# Fitting an antibody to an acidic helical surface

How can a binder satisfy exposed carboxylates while covering the nonpolar patches between them? Burying charge costs hydration unless polar partners take the place of water. This is the problem posed by a largely helical site on a DUF2795 domain-containing protein from Microbacterium.

Target sequence: MTASVSRLDRFLAGMEYPATTDDLVREATRDGLSDEDLAVLDALPAARFDSSFDVRRAMVARHELIAA

Starting antibody Fv: VH: EVQLVESGGGLVQPGGSLRLSCAASGFTFGDSLMHWVRQAPGKGLEWVASILLNTGHTYYADSVKGRFTISADTSKNTAYLQMNSLRAEDTAVYYCARLTVDILLGSTNVYWGQGTLVTVSS VL: DIQMTQSPSSLSASVGDRVTITCRASQSIDDDLAWYQQKPGKAPKLLIYSASSLYSGVPSRFSGSRSGTDFTLTISSLQPEDFATYYCQQSNALNGFQRTFGQGTKVEIK

Co-folded model of the target and the binder:
């Protein structure tokens, strides 16, 4: 499971919480994350997240809604 | 299917303005990063501007900063490039491109429009 | 700003040849490099993203690799439809959100 920790995962773990979607995009840009990672963060609903777990849960939920 | 169609190109004098549109179809809200990329006749590709469609964050190449404005209307699935203070060196075919990521499938998709020609000439 | 130095500017090769095109970044860009193919009058087509990932629908004769700041596109057995201009593009955000293309490599088939 952790044999390959993505750059996005490391970014989320290192963020200061609580963080808004806008905070995540702004800080990800500053930290040099890829276009792919920025696109994923941008797709999150406008919200305030209390932890990296809550961000990751929202990312999964967003993709499930798009796929429906 | 996703399709991107650019429009708004044409002939304009130096110092003039144009607004380009990039209309998307098959696009769902929250798909995320759009770029404008231009190509002068006989030359290579040059990135111009980008927008993150959901949060509205925008980015510009130094060559256009202060003169061009990228924007989007998500209700119309359309991005725009407002070009002011146009110069001869802005003459190019302007492409829009869109990057999407499906995090569950781990896939990345990139779509390009056909391009629209902007000619800046006196 | 990150400079992308692409070489060669043009090459001629025969069908079946192995073709190698290189891009050098002026500083580290991690794996944030893409390779595009463009034919006259057409929009660019993505071949490789993240330095070495093959884009969906792209023939397996195309491959990408990285050694430090040196990036390589390889066509293992050139086909007639591979006549085109090839561009690398960096997308690393650490130096501001700047996207830089290489100058392009025109591949002509003998």
């Amino acid at each position: 499971m952790t044999a390959s920790v993505s750059r996005l995962d490391r970014f989320l773990a290192g963020m200061e919480y609580p963080a808004t979607t806008d905070d995540l995009v702004r800080e990800a840009t500053r930290d040099g994350l890829s276009d792919e990672d920025l696109a994923v963060l941008d797709a999150l609903p406008a919200a305030r997240f209390d932890s990296s777990f809550d961000v990751r849960r929202a990312m999964v939920a967003r993709h499930e809604l798009i796929a429906a | 299917e996703v399709q991107l169609v650019e429009s708004g190109g044409g002939l304009v004098q130096p110092g003039g303005s144009l607004r380009l549109s990039c209309a998307a179809s098959g696009f769902t809200f929250g798909d995320s990063l759009m770029h404008w990329v231009r190509q002068a006749p006989g030359k290579g590709l040059e990135w111009v501007a980008s927008i993150l469609l959901n949060t509205g964050h925008t980015y510009y190449a130094d060559s256009v900063k202060g003169r061009f404005t990228i924007s989007a209307d998500t209700s119309k699935n359309t991005a725009y490039l407002q070009m002011n203070s146009l110069r001869a060196e802005d003459t190019a075919v302007y492409y829009c491109a869109r990057l999407t990521v499906d995090i569950l499938l781990g896939s990345t998709n990139v779509y390009w429009g056909q391009g629209t020609l902007v000619t800046v000439s006196s | 700003d990150i400079q992308m130095t692409q070489s060669p500017s043009s090459l001629s090769a025969s069908v079946g040849d192995r073709v190698t095109i290189t891009c050098r970044a002026s500083q580290s860009i991690d794996d944030d490099l893409a390779w595009y193919q463009q034919k006259p009058g057409k929009a660019p087509k993505l071949l490789i993203y993240s330095a070495s990932s093959l884009y969906s629908g792209v023939p397996s004769r195309f491959s990408g690799s990285r050694s430090g700041t040196d990036f390589t596109l390889t066509i293992s057995s050139l086909q007639p439809e591979d006549f085109a201009t090839y561009y690398c593009q960096q997308s690393n955000a650490l130096n501001g959100f700047q996207r830089t293309f290489g100058q392009g490599t025109k591949v002509e088939i003998k």

All structures and binding outcomes here are computed predictions, with no measurements behind them. Numbering is sequential along each chain. Antibody residues are marked heavy or light; all others belong to the target.

## Candidate 1

Heavy p.Leu33Arg and p.Tyr59His replace a leucine resting against Asp35 and a tyrosine hydrogen-bonded to Thr29. This sequence is predicted to bind far more loosely than the start, which remains the current lead. No reliable pose emerges to explain why.

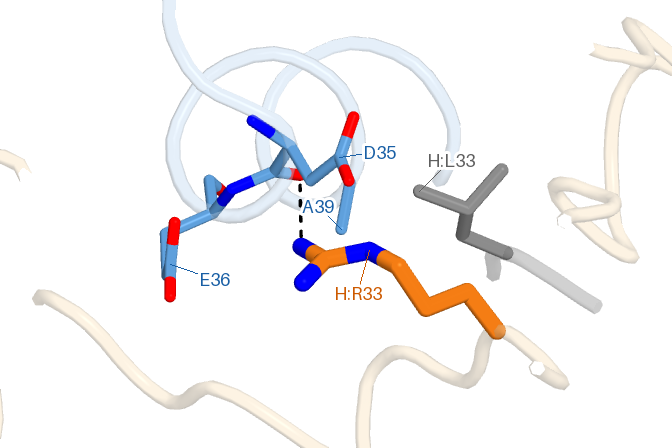
Heavy p.Leu33Arg near Asp35, Glu36 and Ala39, with the old side chain gray, the new orange and target residues blue. Dashes in these pictures mark polar contacts in a single prediction; some don't hold up in repeat predictions, and the text doesn't count them.

## Candidate 2

Heavy p.His57Phe replaces a hydrogen-bond partner of Asp22, and light p.Asp32Arg a salt-bridge partner of Arg7. The variant shows improved predicted binding and becomes the current lead. The phenylalanine lies across Asp22, Val25 and Arg26, while the new arginine brings like charge near Arg7. Broader packing may outweigh that repulsion, though neither replacement is tested alone.

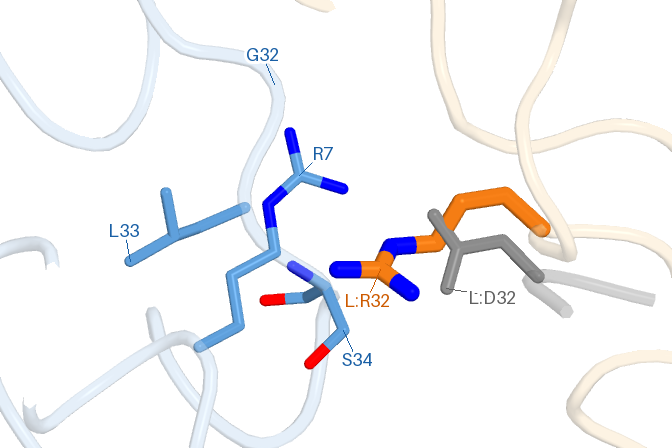
Light p.Asp32Arg beside target Arg7 and Ser34.

## Candidate 3

Heavy p.Leu53Tyr and p.Leu99Tyr alter a residue whose backbone bonds to Asp42 and another touching Asp35 and Glu36. The model suggests much less avid binding, so the lead stands. The backbone bond survives, and heavy Tyr99 hydrogen-bonds to Asp35, but heavy Val101 leaves Glu36. The added bulk may displace neighbors.

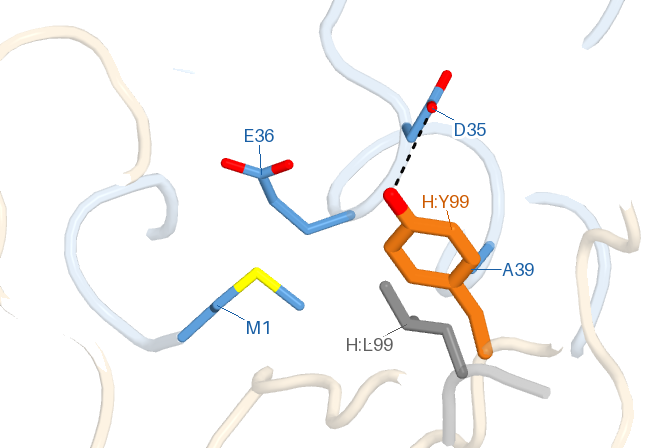
Heavy p.Leu99Tyr among target Met1, Asp35, Glu36 and Ala39.

## Candidate 4

Heavy p.Asp31Tyr, p.Asn109Thr and p.Val110Ile accompany light p.Tyr55Gln. Only the aspartate has a steady contact, with Ala43. Modelled binding moves upward, and all four replacements carry forward. Heavy Tyr31 spreads over Ala39, Val40, Ala43, Arg62 and Ile66, while the other three stay off the target. A ring plausibly suits this mostly nonpolar patch better than a carboxylate, although its contribution is not isolated.

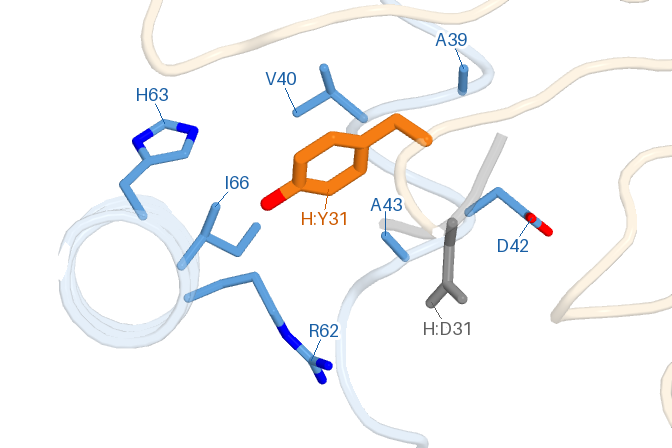
Heavy p.Asp31Tyr with target Ala39, Val40, Ala43 and Ile66.

## Candidate 5

Heavy p.Tyr31Lys replaces that ring, and light p.Ser91Thr changes a residue grazing Gly32. The computed verdict is strongly unfavorable, and both are dropped. Lysine reaches only Ala43, and threonine brushes Leu33 through Asp35. Lost coverage of the nonpolar patch is the likely cost.

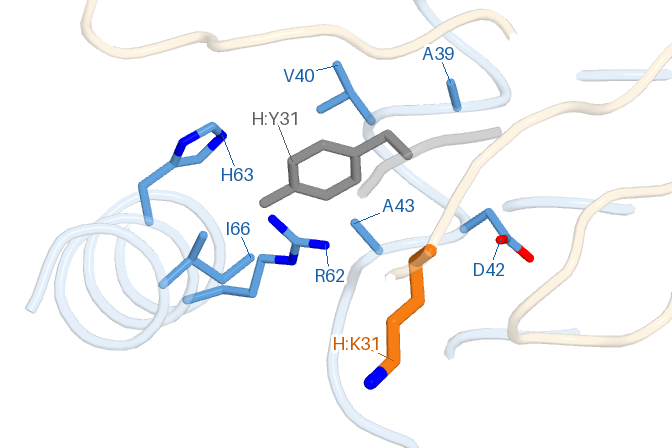
Heavy p.Tyr31Lys with target Val40, Ala43 and Ile66.

## Candidate 6

Heavy p.Asn54Pro and p.Leu99Ile replace an asparagine hydrogen-bonded to Asp42 and Leu44 and a leucine touching Asp35. The predicted effect is very unfavorable, leaving the lead in place. No dependable pose results, but proline lacks a backbone NH and could disrupt the bonding around Asp42.

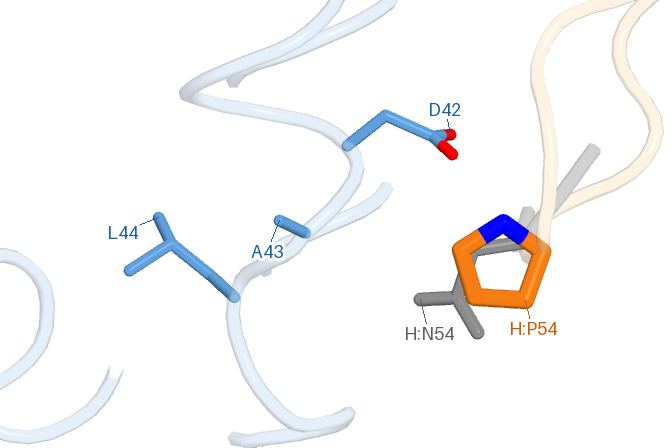
Heavy p.Asn54Pro near target Asp42, Ala43 and Leu44.

## Candidate 7

Heavy p.Phe57Leu and p.Val101Leu change the ring over Asp22 and a contact with Glu36. Light p.Asp30Pro and p.Arg32Gly change two neighbors of Arg7. The sequence is predicted to bind far more loosely and is set aside. Heavy Leu57 misses Asp22, heavy Leu101 leaves Glu36, the Arg7 salt bridge disappears, and light Gly32 has no steady partner. These losses probably accumulate.

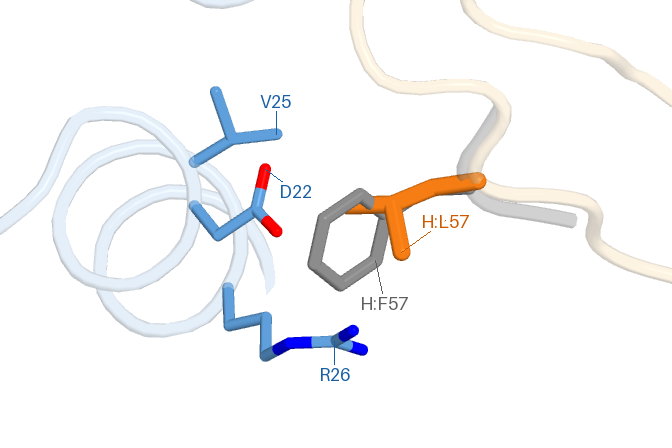
Heavy p.Phe57Leu beside target Asp22, Val25 and Arg26.

## Candidate 8

Heavy p.Ser32Met, p.Leu99Tyr and p.Ile103Thr join light p.Leu94Gln. Beforehand, heavy Leu99 touches Asp35 and heavy Ile103 touches His63 and Ile66; the other two only skim the target. The variant shows reduced predicted binding and is not kept. Tyrosine again bonds to Asp35 as heavy Val101 leaves Glu36, and threonine trades His63 for Ala67. The new bond apparently cannot repay the disturbed packing.

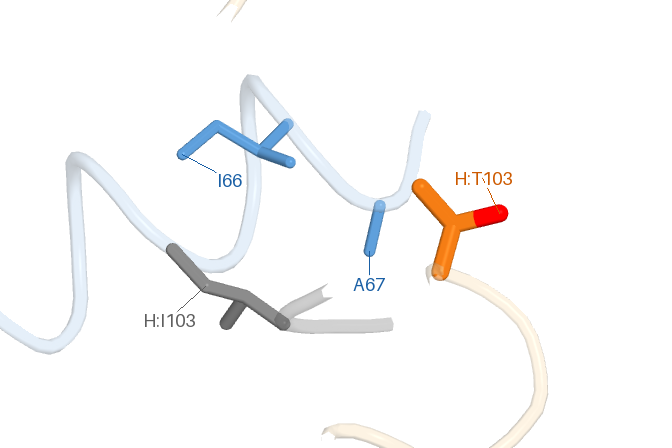
Heavy p.Ile103Thr near target Ile66 and Ala67, with the old binder overlaid on the new pose.

## Candidate 9

Heavy p.Leu52Tyr and p.Thr55Asn replace a leucine against Leu38 and Asp42 and a threonine hydrogen-bonded to Asp42. The antibody is expected to bind much less avidly, so the lead holds. Crowding around Asp42 is conceivable, but there is no trustworthy pose to confirm it.

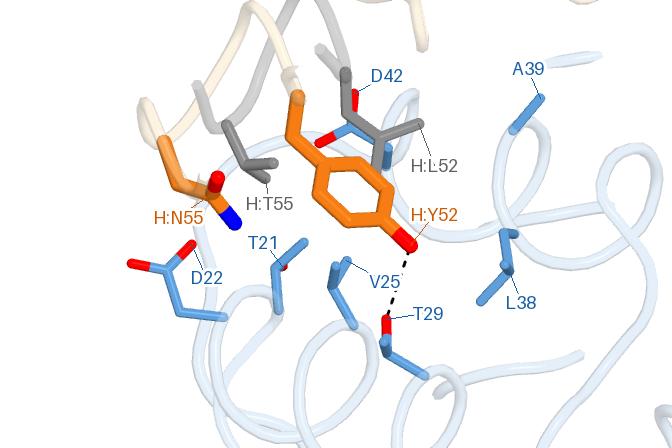
Heavy p.Leu52Tyr and p.Thr55Asn near target Val25, Leu38 and Asp42.

## Candidate 10

Light p.Asn92Ser and p.Ala93Asn alter two residues with only glancing contacts around Gly32. Per the model, binding moves upward, making this the current lead. Light Ser92 stays peripheral, but light Asn93 settles against Gly32 and hydrogen-bonds to Asp35 and the Leu33 backbone. Satisfying these polar groups probably outweighs packing lost elsewhere, including that of heavy Leu99 against Asp35.

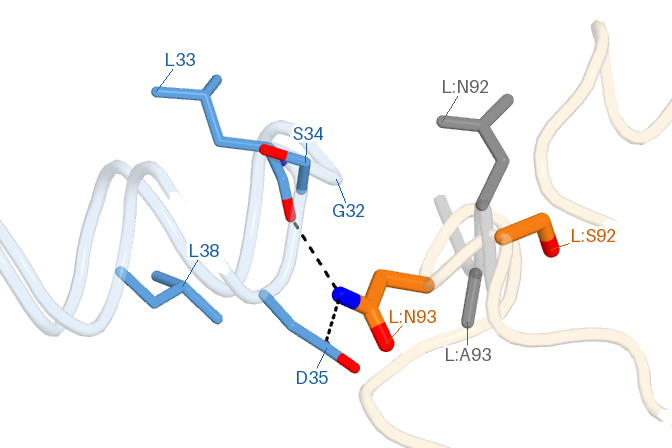
Light p.Ala93Asn and p.Asn92Ser beside target Gly32, Leu33 and Asp35.

## Candidate 11

Heavy p.Leu104Ile changes a contact with His63, and heavy p.Ser107Thr a residue without a steady partner. The computed verdict is roughly neutral, and the lead is retained. Isoleucine still meets His63 and threonine stays clear, consistent with two conservative replacements.

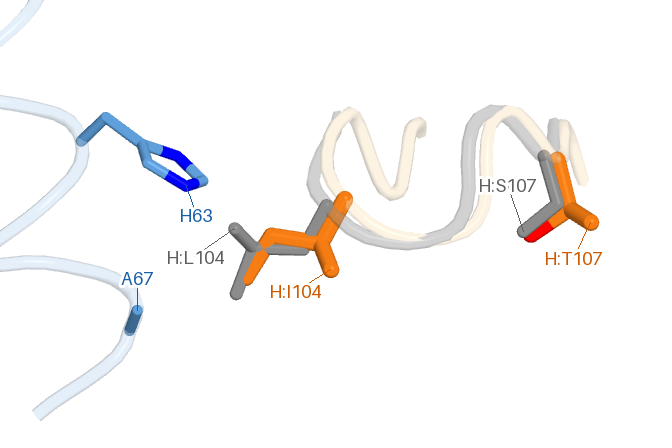
Heavy p.Leu104Ile and p.Ser107Thr with target His63 and Ala67.

## Candidate 12

Heavy p.Tyr31Glu, p.Ser32Leu, p.Leu52Phe and p.Phe57Trp alter, respectively, the ring on the nonpolar patch, a faint Asp42 contact, and packing against Leu38 and Asp22. The predicted effect is strongly unfavorable, so none is kept. Glutamate retains only Ala43 and Ile66, and tryptophan misses Asp22, although heavy Phe52 adds Val25. Putting charge back on the patch is one plausible cause.

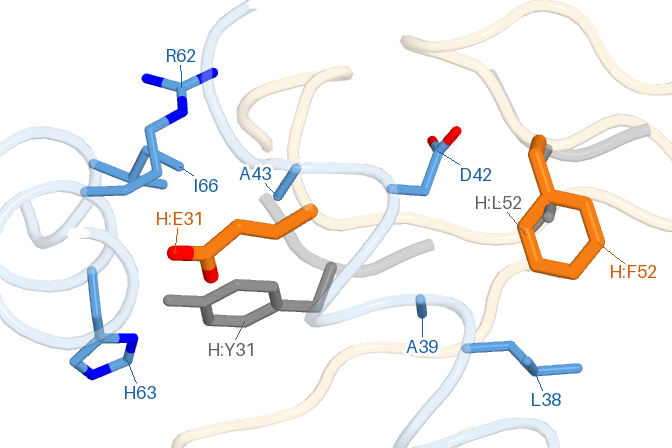
Heavy p.Tyr31Glu and p.Leu52Phe with target Leu38, Asp42, Ala43 and Ile66.

## Candidate 13

Heavy p.Ser32Arg and p.Phe57Leu replace a serine grazing Ala39 and Asp42 and the ring spanning Asp22, Val25 and Arg26. This sequence is predicted to bind far more loosely and is discarded. Leucine again misses Asp22, while arginine hardly engages the target. These modest contact changes do not explain so large a drop.

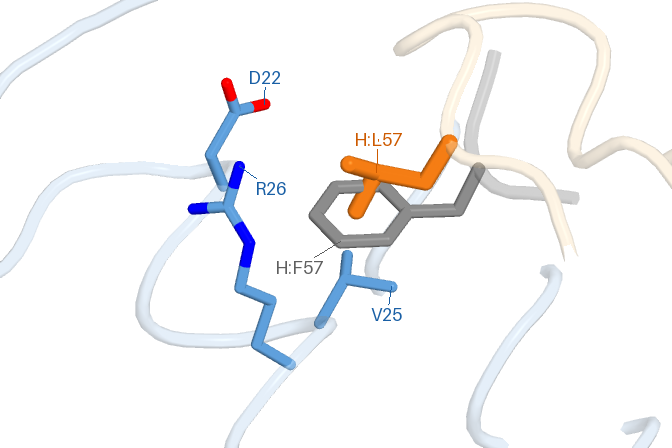
Heavy p.Phe57Leu facing target Asp22, Val25 and Arg26.

## Candidate 14

Heavy p.Tyr59Asn and light p.Arg32His replace hydrogen-bond partners of Thr29 and the Gly32 backbone, respectively. The variant shows greatly reduced predicted binding, and the lead stands. Asparagine makes no steady contact, and histidine lies against Leu33 and Ser34. Losing both bonds probably costs more than easing repulsion near Arg7 saves.

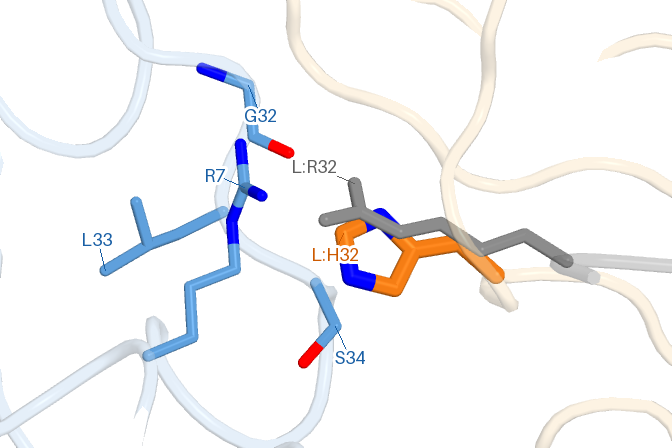
Light p.Arg32His with target Arg7, Gly32, Leu33 and Ser34.

## Candidate 15

Heavy p.Tyr31Lys replaces the ring on the nonpolar patch, now alongside light p.Ser91Arg at a position brushing Asp35. The model suggests far less avid binding, and neither is adopted. Arginine forms a salt bridge with Glu36, but lysine keeps only Ala43 and light Asn93 loses its Asp35 bond. The new ion pair seems insufficient compensation.

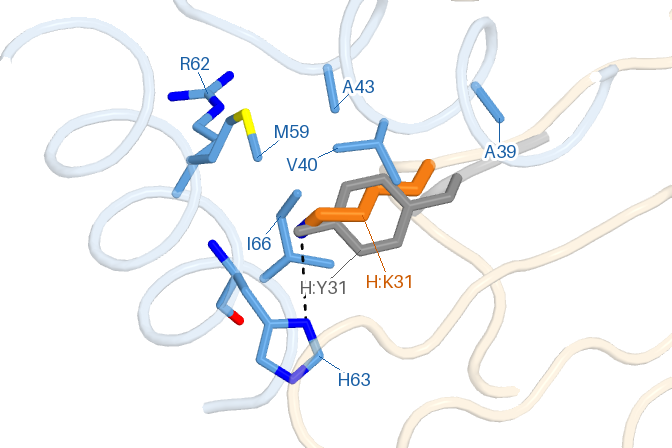
Heavy p.Tyr31Lys near target Ala39, Val40, Ala43 and Ile66.

## Candidate 16

Heavy p.Leu53Gln and p.Phe57Met change a backbone partner of Asp42 and the ring across Asp22, Val25 and Arg26. Modelled binding moves neither clearly up nor down, so the lead stays. Glutamine only grazes Asp42, but heavy Asn54 gains a bond there, perhaps compensating. Methionine touches just Val25, suggesting that neither the ring nor its Asp22 contact is indispensable.

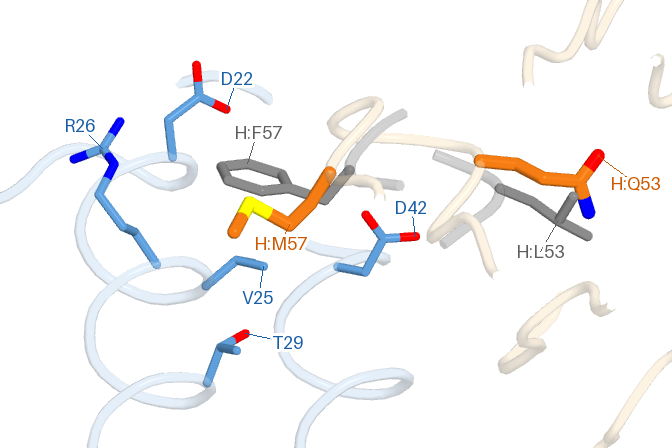
Heavy p.Phe57Met and p.Leu53Gln with target Asp22, Val25 and Asp42.

## Candidate 17

Heavy p.Asn54Gly and p.Thr55Gly replace two residues that contact and hydrogen-bond to Asp42. The computed verdict is strongly unfavorable, and the lead is unchanged. Both glycines keep backbone bonds to Asp42, but the side-chain bonds and packing vanish. Backbone contacts alone appear inadequate, and glycine may also loosen the loop.

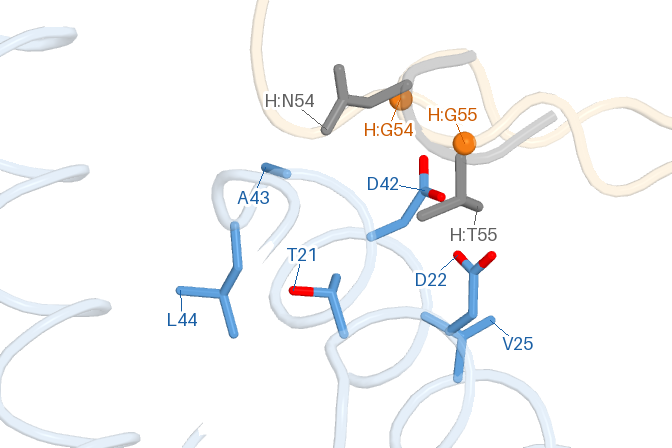
Heavy p.Thr55Gly and p.Asn54Gly around target Asp42, Ala43 and Leu44.

## Candidate 18

Heavy p.Thr55Ala and p.Leu104Pro replace a hydroxyl-bearing partner of Asp42 and a leucine against His63. The predicted effect is very unfavorable, so both are dropped. Alanine keeps only the backbone bond, while proline still meets His63. The missing hydroxyl may matter despite an added bond from heavy Asn54, though proline could also strain its loop.

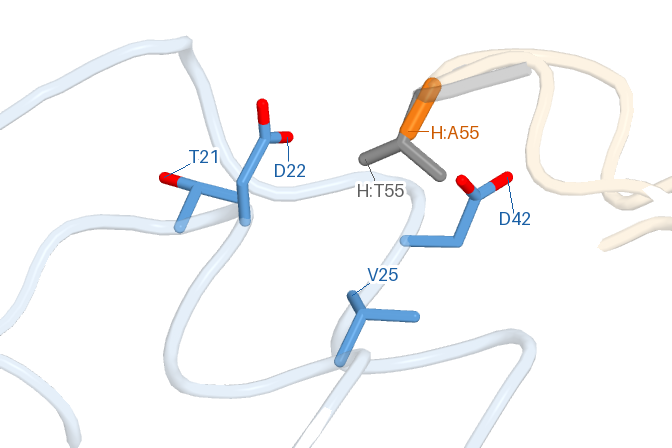
Heavy p.Thr55Ala near target Val25 and Asp42.

## What the predictions favor

The overall best is candidate 10, predicted to bind far better than the start, with a confidently modelled interface. It carries heavy p.Asp31Tyr, p.His57Phe, p.Asn109Thr and p.Val110Ile, plus light p.Asp32Arg, p.Tyr55Gln, p.Asn92Ser and p.Ala93Asn.

Final sequence: VH: EVQLVESGGGLVQPGGSLRLSCAASGFTFGYSLMHWVRQAPGKGLEWVASILLNTGFTYYADSVKGRFTISADTSKNTAYLQMNSLRAEDTAVYYCARLTVDILLGSTTIYWGQGTLVTVSS VL: DIQMTQSPSSLSASVGDRVTITCRASQSIDDRLAWYQQKPGKAPKLLIYSASSLQSGVPSRFSGSRSGTDFTLTISSLQPEDFATYYCQQSSNLNGFQRTFGQGTKVEIK

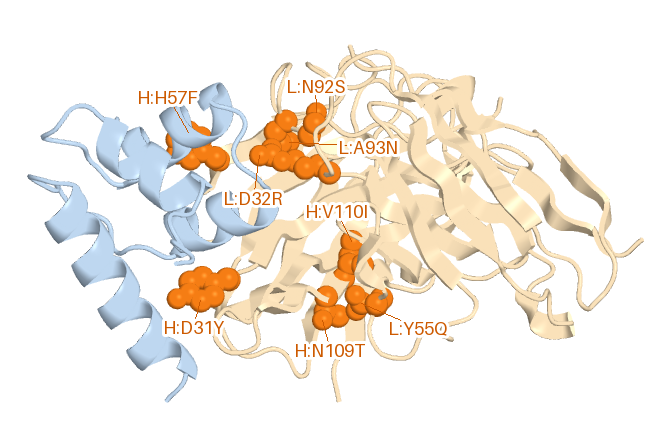
The final complex, with the target pale blue, the antibody pale orange and side chains differing from the start as orange spheres.

The predictions favor nonpolar coverage of the helices: heavy Tyr31 over Ala39, Val40, Ala43 and Ile66, heavy Leu52 and light Phe97 against Leu38, and heavy Ile103 and Leu104 against His63. At heavy position 57, phenylalanine suits the surface around Val25 and methionine appears tolerated, whereas candidates carrying leucine or tryptophan fare poorly.

They also favor well-placed polar partners: heavy Asn54 and Thr55 for Asp42, light Asn93 and Arg99 for Asp35, heavy Tyr59 for Thr29, light Asp30 for Arg7, and light Arg32 for the Gly32 backbone.

They argue against charge at heavy position 31, bulky rings at heavy positions 52 and 99, and trimming or stiffening the loop around Asp42, although each warning rests on replacements made in combination. Acidic as the site is, added positive charge is no dependable route to tighter predicted binding.